Mutating a minibinder against a Pleurotus phosphoglycerate mutase-like protein

A loop tryptophan, with an arginine beside it, marks this site on the phosphoglycerate mutase-like protein from Pleurotus. The binder is a helical miniprotein of 66 residues. All structures and binding changes are computed, reflecting a model's assessment of each variant's interface rather than measurements.

Target sequence: MVTARIYIVRHGETQENHSGIIQGQLDTELNDSGRRQADLVARALQQIPFDFAHTSDLKRAVDTAECILRHHPNVVLNKAVELREKYMGLAQGLSIAERAQLPSAEYNHSIEPSQEFVGRMMAWWKREIVGGIGALPPRSAPYNILVVSHGGLIGTLVQNLLRSGEVQRGGGVGVWRLLNTAVTTIDFPDACEPILVKYGDISHLLAQSVEVVQDNADVNET

Starting binder: DEFLEKVLSLDLEIEEIMKKLKAYVKKSPNPEELIMEFGQYFMGNYELFDAWIDVIRELQEEDANS

Predicted structure:
């Protein structure tokens, strides 16, 4: 029995992702590829009866979340500043190569301290996810919660949850790859610790490519 | 990149991962593309990202000295 299931989605591709430009808290927009990725993940998640939805308030995350929620018109989208990507200071708007040329002292002084970044995300998780689930009335079907955020935040959140033992790693789950619109799933079972059951799942991106090829093959068989 | 995923699957220390990736980039006909691609891959893990930034700095210093 699962009390709740959390679906954590990285926003779709931006032009800055495509070009290797560090975004941090710059309010960048999805590119055409990112909009297609958002449509694909929305289709993959359309049968999930979401009860709650949370997103970073940055446009790329909001637009991805709104695309997913087109199939769930009764779900209120809650925007949370706590779910923003790390503020990257002087590196924002720079390529990865240009970031490498910044003097370490100036860069380190300009960024959001890691302690503050972790602090805001873990406080949000404890309050809105753990506390929120604990306040819900018992139900035979799991509560389903959507969370849309950024690569750095999601990676850091999962690492902290695994290191502290608050979440257990499911068998065969790797935690080192998180592509745009990848879906990470955490189950909250009734009687045991939460379990990371999927990290960075991109099957919605692969299945659409395979589906097109299979349709052609089926037509050719007859 | 298949090489990146192969290296990460080997359960290596970060320093050894970075050494293998640096060598791979130096042999590439298009090193700037790999630098960007690997940096983007590591954005979900700031420990790896910071280590990769250090590798890029080393590569830039080597080019400046050659």
């Amino acid at each position: 029995m699962v009390t709740a299931r959390i679906y954590i989605v990285r926003h779709g591709e931006t032009q800055e992702n495509h070009s290797g430009i560090i975004q941090g808290q710059l309010d960048t927009e999805l590119n055409d590829s990112g909009r297609r990725q958002a449509d694909l993940v929305a289709r993959a998640l359309q049968q999930i009866p979401f009860d709650f939805a949370h997103t970073s308030d940055l446009k790329r995350a909001v637009d991805t979340a709104e695309c997913i929620l087109r199939h769930h018109p009764n779900v209120v989208l809650n925007k949370a500043v706590e779910l923003r990507e790390k503020y990257m200071g002087l590196a924002q708007g720079l390529s990865i190569a240009e970031r490498a040329q910044l003097p370490s002292a100036e860069y380190n002084h300009s960024i959001e301290p890691s302690q503050e970044f972790v602090g805001r995300m873990m406080a949000w998780w404890k309050r809105e996810i753990v506390g929120g689930i604990g306040a819900l009335p018992p139900r035979s079907a799991p509560y389903n919660i959507l969370v849309v955020s950024h690569g750095g935040l999601i990676g850091t959140l999962v690492q902290n949850l695994l290191r502290s033992g608050e979440v257990q790693r499911g068998g065969g789950v790797g935690v080192w790859r998180l592509l745009n619109t990848a879906v990470t799933t955490i189950d909250f079972p009734d009687a045991c610790e939460p379990i990371l059951v999927k990290y960075g799942d991109i099957s919605h991106l692969l299945a659409q490519s395979v589906e097109v090829v299979q349709d052609n093959a089926d037509v050719n068989e007859t | 990149d298949e090489f990146l995923e192969k290296v990460l699957s080997l359960d290596l220390e970060i320093e050894e991962i970075m050494k293998k990736l640096k060598a791979y980039v130096k042999k590439s006909p298009n090193p700037e593309e790999l630098i960007m691609e690997f940096g983007q891959y590591f954005m979900g893990n700031y420990e790896l990202f910071d280590a990769w930034i250090d590798v890029i700095r080393e590569l830039q210093e080597e080019d400046a000295n050659s």

Each trial mutates the parent, the best binder so far.

1. L8F+F49V alters binder Leu8, which rests on target Trp176 from helix 1, and binder Phe49, which grazes target Ile22 and Ile96 from helix 4. Introduced into the parent, the pair produces a large loss in predicted binding. The variant cannot be placed reliably on the target. Crowding at position 8 or lost hydrophobic bulk at 49 could be responsible.

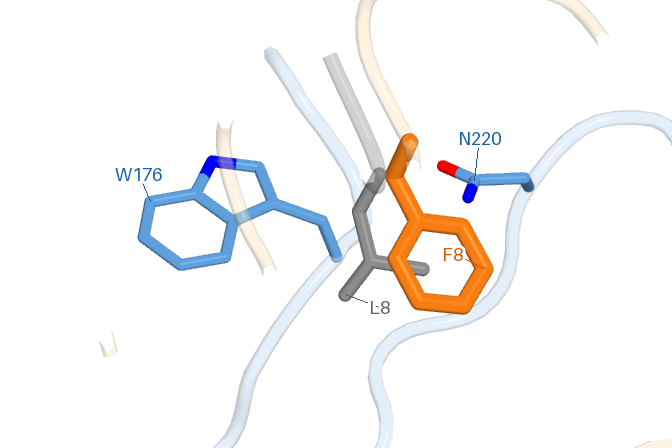
L8F near target Trp176 and Asn220, with the old side chain gray, the new one orange and target residues blue. Dashes in these pictures mark polar contacts in a single prediction; the description keeps to bonds found in a majority of the models.

2. Q40N+Y41M changes helix 3, where Gln40 hydrogen-bonds to the backbone of target Asn17 and touches Gly20, and binder Tyr41 lies against target Trp176 and Arg177. Against the parent, the pair is predicted to leave binding about unchanged and is dropped. Asn40 keeps the hydrogen bond but loses Gly20, Met41 takes over the tyrosine's contacts, and binder Leu4 reaches Trp176. The ring at 41 appears dispensable.

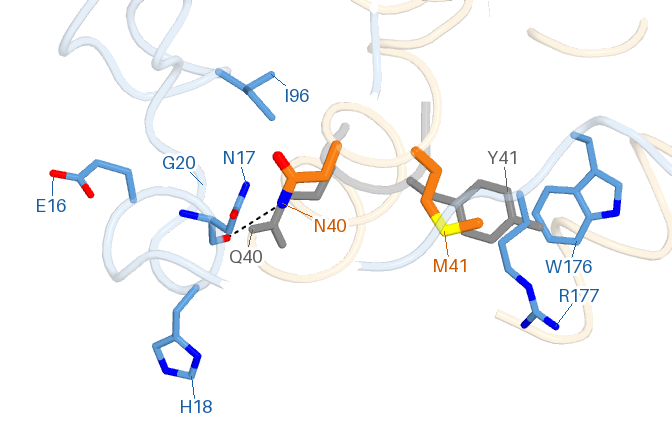
Q40N+Y41M with target Asn17, Gly20, Trp176 and Arg177.

3. G44Q adds a side chain in helix 3, where glycine only skims target Gly151, Gly152, Gly155, Thr156 and Tyr199. Should it be made, recognition of the target is expected to improve, and this variant becomes the parent. Gln44 fits against target Gly151 and Leu178 and hydrogen-bonds to the Leu178 backbone. Binder Met43 and Phe49 also settle onto target Met88 and Ile96, respectively. Glutamine probably fills vacant space while its amide satisfies an exposed backbone group.

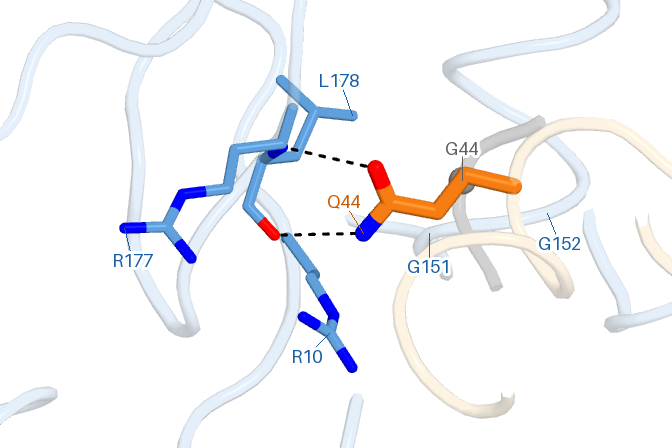
G44Q with target Arg10, Gly151, Gly152, Arg177 and Leu178.

4. E5D shortens Glu5 in helix 1, which in this parent only brushes target Trp176. The mutation produces essentially no net change in modelled binding and is not kept. Asp5 forms a salt bridge with target Arg177, perhaps too exposed to water to add much.

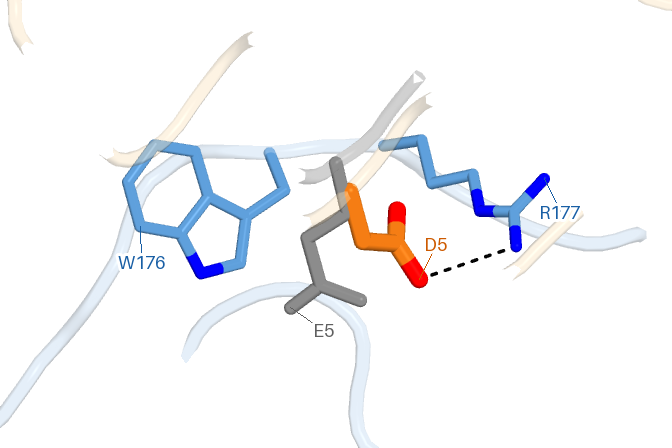
E5D beside target Trp176 and Arg177.

5. E5Y+M36F puts aromatic rings in place of Glu5, which brushes target Trp176, and helix 3 Met36, which covers target Gly20. The pair is predicted to make a poorer binder, so the parent stays. Tyr5 meets Trp176, Phe36 spans target Ser19 and Gly20, and binder Phe49 reaches target Met88. However, binder Gln40 loses Gly20, and binder Arg57 loses its packing against target Ala100 and its hydrogen bond to Ser104. The rings may gain local contact by shifting the binder out of position elsewhere.

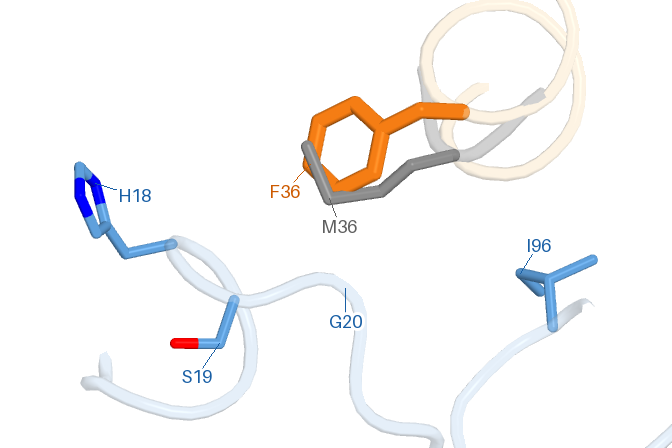
M36F with target His18, Ser19, Gly20 and Ile96.

6. Q40M+I56V replaces Gln40, still engaging target Asn17 and Gly20, and trims helix 4 Ile56, which sits on target Ala100. With both made, predicted recognition improves greatly, and both are carried forward. Met40 gives up the hydrogen bond and lies across target Gly20 and Ile96. Val56 keeps Ala100, while binder Arg57 loses the same contacts as in trial 5, so their loss alone seems not to explain that setback. Hydrophobic contact with Ile96 plausibly helps, though neither mutation is tested alone.

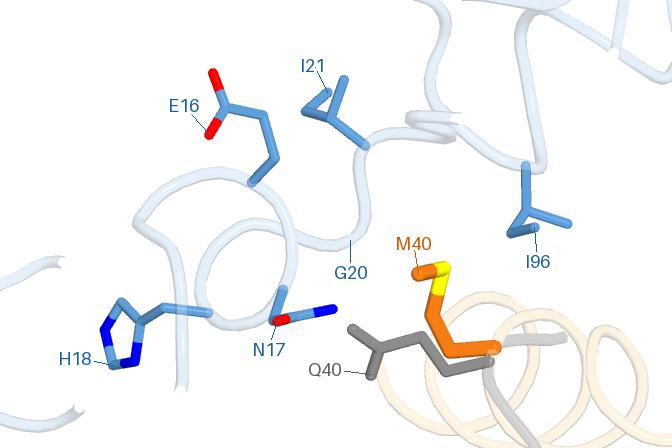
Q40M with target Asn17, Gly20, Ile21 and Ile96.

7. I53E+Q60T changes helix 4, where Ile53 leans on target Arg99 and Ala100, and binder Gln60 hydrogen-bonds to the backbone of target Ala97. Introduced into the parent, the pair produces a steep loss in computed binding and is discarded. No trustworthy bound arrangement emerges. Burying a carboxylate at a nonpolar contact is a likely cost, even near an arginine, but threonine may also be too short to reach Ala97.

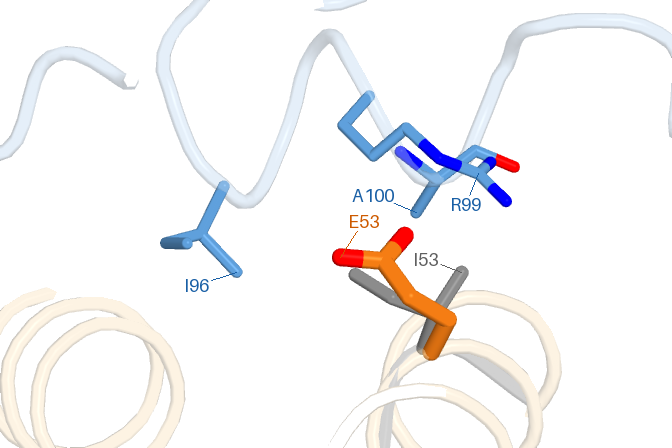
I53E, overlaid on the parent's pose, with target Ile96, Arg99 and Ala100.

8. Y41E+Q60L replaces Tyr41, which contacts target Trp176 and Arg177 and hydrogen-bonds to the Trp176 backbone, and binder Gln60, the partner of target Ala97. Against the parent, the pair is predicted to leave binding much the same and is not retained. Glu41 forms a salt bridge with Arg177, and Leu60 rests against target Ala97 and Gln101. The new interactions may simply offset those lost. Tolerance of leucine at 60 points toward I53E as the likelier problem in trial 7.

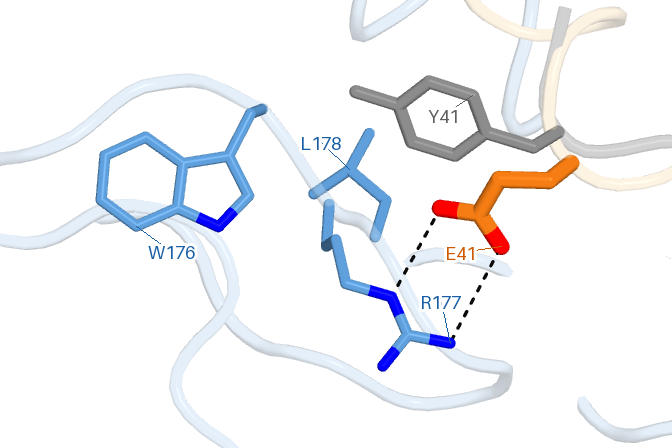
Y41E with target Trp176, Arg177 and Leu178.

9. L10E+F42L mutates Leu10 in helix 1 and Phe42 in helix 3, neither in lasting contact with the target. Should both be made, recognition is predicted to improve, giving a new parent. Neither new residue engages the target. Elsewhere, binder Glu5 gains a salt bridge with target Arg177 and binder Met40 reaches target Ile21, while binder Met43 leaves target Met88. An adjustment in how the helices pack is possible, but the contacts do not settle the cause.

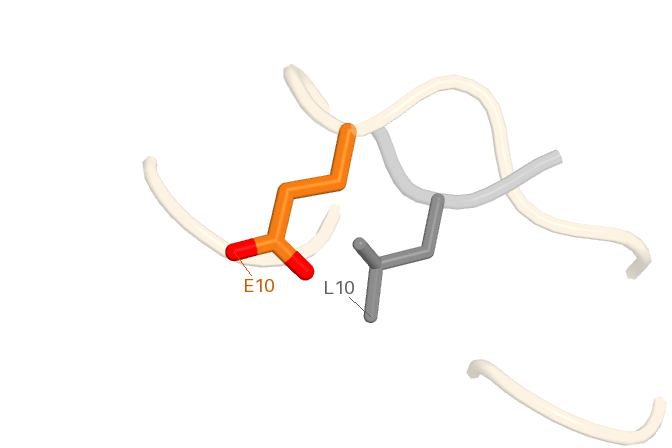
L10E, with no target residue near enough to draw.

10. E5I+S9E changes helix 1, where Glu5 lies against target Arg177 and pairs with its charge, and binder Ser9 touches target Trp176. The pair produces no appreciable change in predicted binding, so the parent stands. Ile5 stays against Arg177 without the salt bridge, and Glu9 hardly reaches Trp176. Binder Gln44 switches from target Leu178 to hydrogen bonds with Tyr199 and the Trp176 backbone, suggesting that its amide has alternative partners.

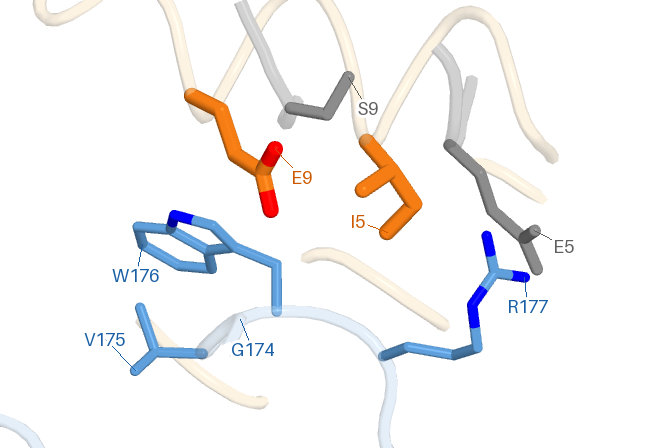
E5I+S9E with target Gly174, Val175, Trp176 and Arg177.

11. E5I+P31R replaces Glu5, the partner of target Arg177, and helix 3 Pro31, which has no persistent target contact. The result is predicted to be about as good a binder as the parent and is set aside. Ile5 touches both target Trp176 and Arg177, while binder Arg31 finds no partner. Nonpolar contact may compensate for the missing charge pair.

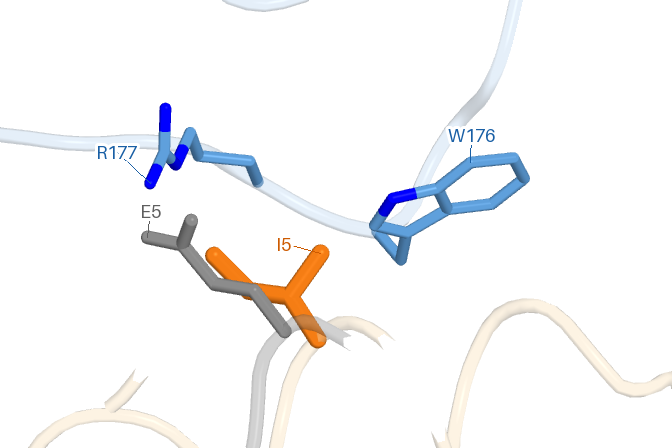
E5I beside target Trp176 and Arg177.

12. D1S+E5I removes the charges of N-terminal Asp1, which is off the interface, and Glu5, paired with target Arg177. Should both be made, modelled recognition continues roughly unaltered, and neither is kept. Ser1 remains unengaged and Ile5 rests on Arg177, so neither acid appears necessary.

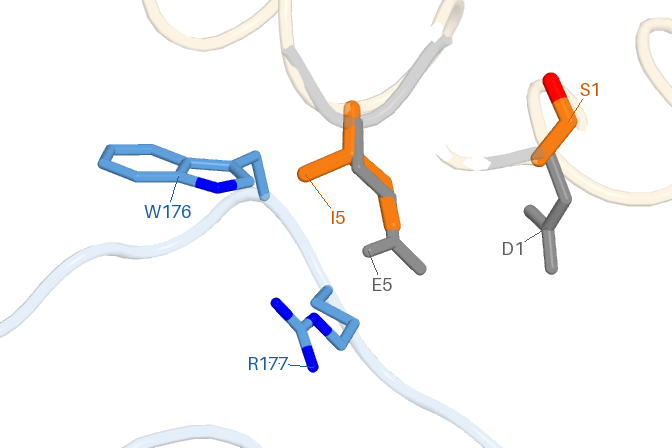
D1S+E5I with target Trp176 and Arg177.

13. E5I+K6Y again replaces Glu5 opposite target Arg177, along with binder Lys6, which has no regular target contact. Introduced into the parent, the pair leaves computed binding about level and is dropped. Ile5 meets Arg177, Tyr6 stays off the interface, and binder Arg57 gains a hydrogen bond to the backbone of target Leu102. The ring probably adds little because it has no target surface to cover.

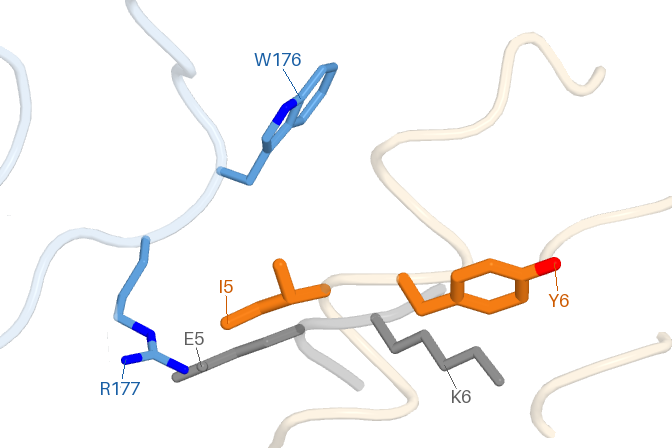
E5I+K6Y with target Trp176 and Arg177.

14. L8E+Y46W alters Leu8, on target Trp176, and helix 4 Tyr46, which hydrogen-bonds to target Glu85 amid Lys86, Met88, Phe117 and Gly152. Against the parent, the pair is predicted to make a far poorer binder and is rejected. Trp46 occupies the same pocket without the hydrogen bond. Glu8 still touches Trp176 and bonds to its backbone. Binder Ile17 and Leu48 move onto Trp176 as Ser9 leaves it, binder Phe49 gains target Ile22, and binder Met40 loses target Ile21. The missing hydroxyl, the larger ring or a partly buried charge at 8 could each outweigh the new contacts.

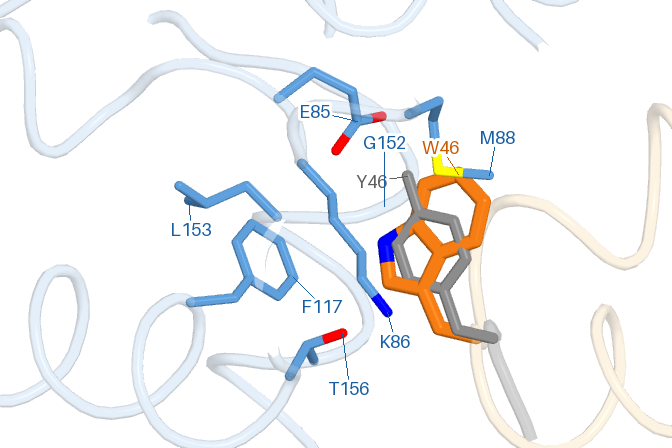
Y46W among target Glu85, Lys86, Met88, Phe117 and Gly152.

15. I35Y+M43L changes helix 3, where Ile35 skims target Ile96 and binder Met43 presses on target Ile22. Should both be made, recognition is expected to deteriorate, so the parent remains. Tyr35 still only grazes Ile96, and Leu43 makes just glancing contact with target Ile22, Met88 and Gly152. Branched leucine may lack methionine's reach, although the tyrosine could also contribute.

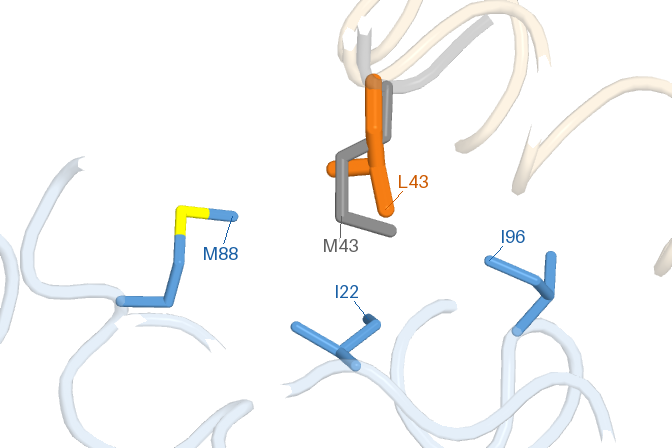
M43L with target Ile22, Met88 and Ile96.

16. M36E+Y41E puts acids in place of binder Met36, on target Gly20, and binder Tyr41, on target Arg177. The pair produces little net change in predicted binding and is not adopted. Glu36 lies against target Ser95 and Ile96 and hydrogen-bonds to the Ile96 and Ala97 backbone. Glu41 forms a salt bridge with Arg177, and binder Met40 adds target Ile22. These gains may only repay the lost packing and the cost of stripping water from the acids.

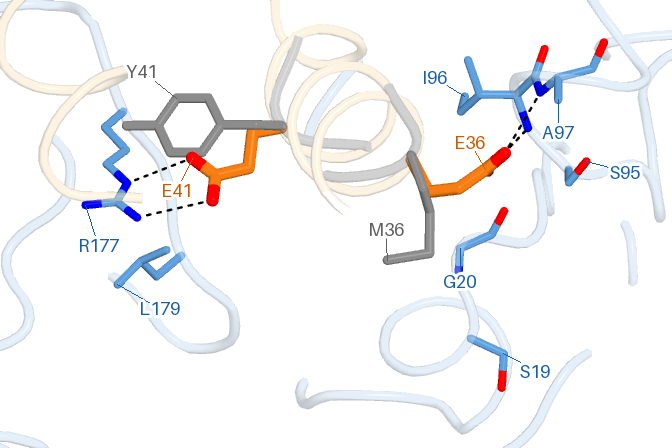
M36E+Y41E with target Gly20, Ser95, Ile96, Ala97 and Arg177.

The best design is the parent established in trial 9. It carries L10E+Q40M+F42L+G44Q+I56V and is predicted to bind far better than the start.

Final binder: DEFLEKVLSEDLEIEEIMKKLKAYVKKSPNPEELIMEFGMYLMQNYELFDAWIDVVRELQEEDANS

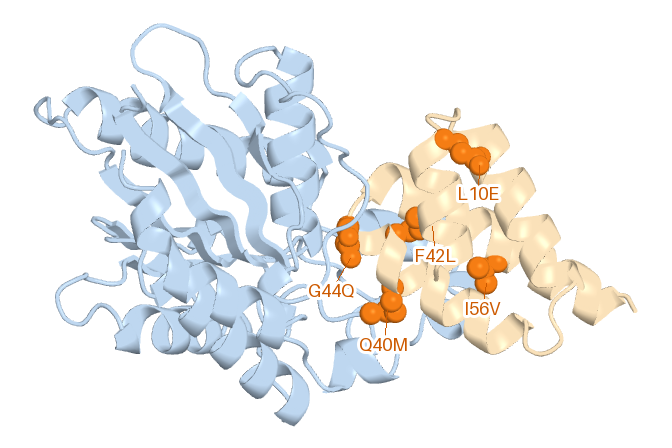
The final complex, with the target pale blue, the binder pale orange and side chains that differ from the start as orange spheres.

The predictions favor an interface carried by binder helices 3 and 4, with helix 1 covering target Trp176. The clearest preference is for glutamine over glycine at 44, where an amide can reach the backbone of target Leu178. The other preferences are inferred from paired mutations. They point to long, flexible, nonpolar side chains at 40 and 43, against target Gly20, Ile21, Ile22 and Ile96, and to a tyrosine at 46 that bonds to target Glu85. They also support keeping binder Leu8, Phe49 and Ile53 against target Trp176, Ile96 and Ala100, respectively. Valine suffices at 56, and Glu10 with Leu42 is favored away from the interface.

Binder positions 5, 41 and 60 accept varied chemistry, and adding a salt bridge to target Arg177 brings no consistent predicted gain. The combinations to avoid are those that put an acid at 8 or 53, enlarge Leu8 or Tyr46, shorten Met43 or Phe49, or place rings at both 5 and 36.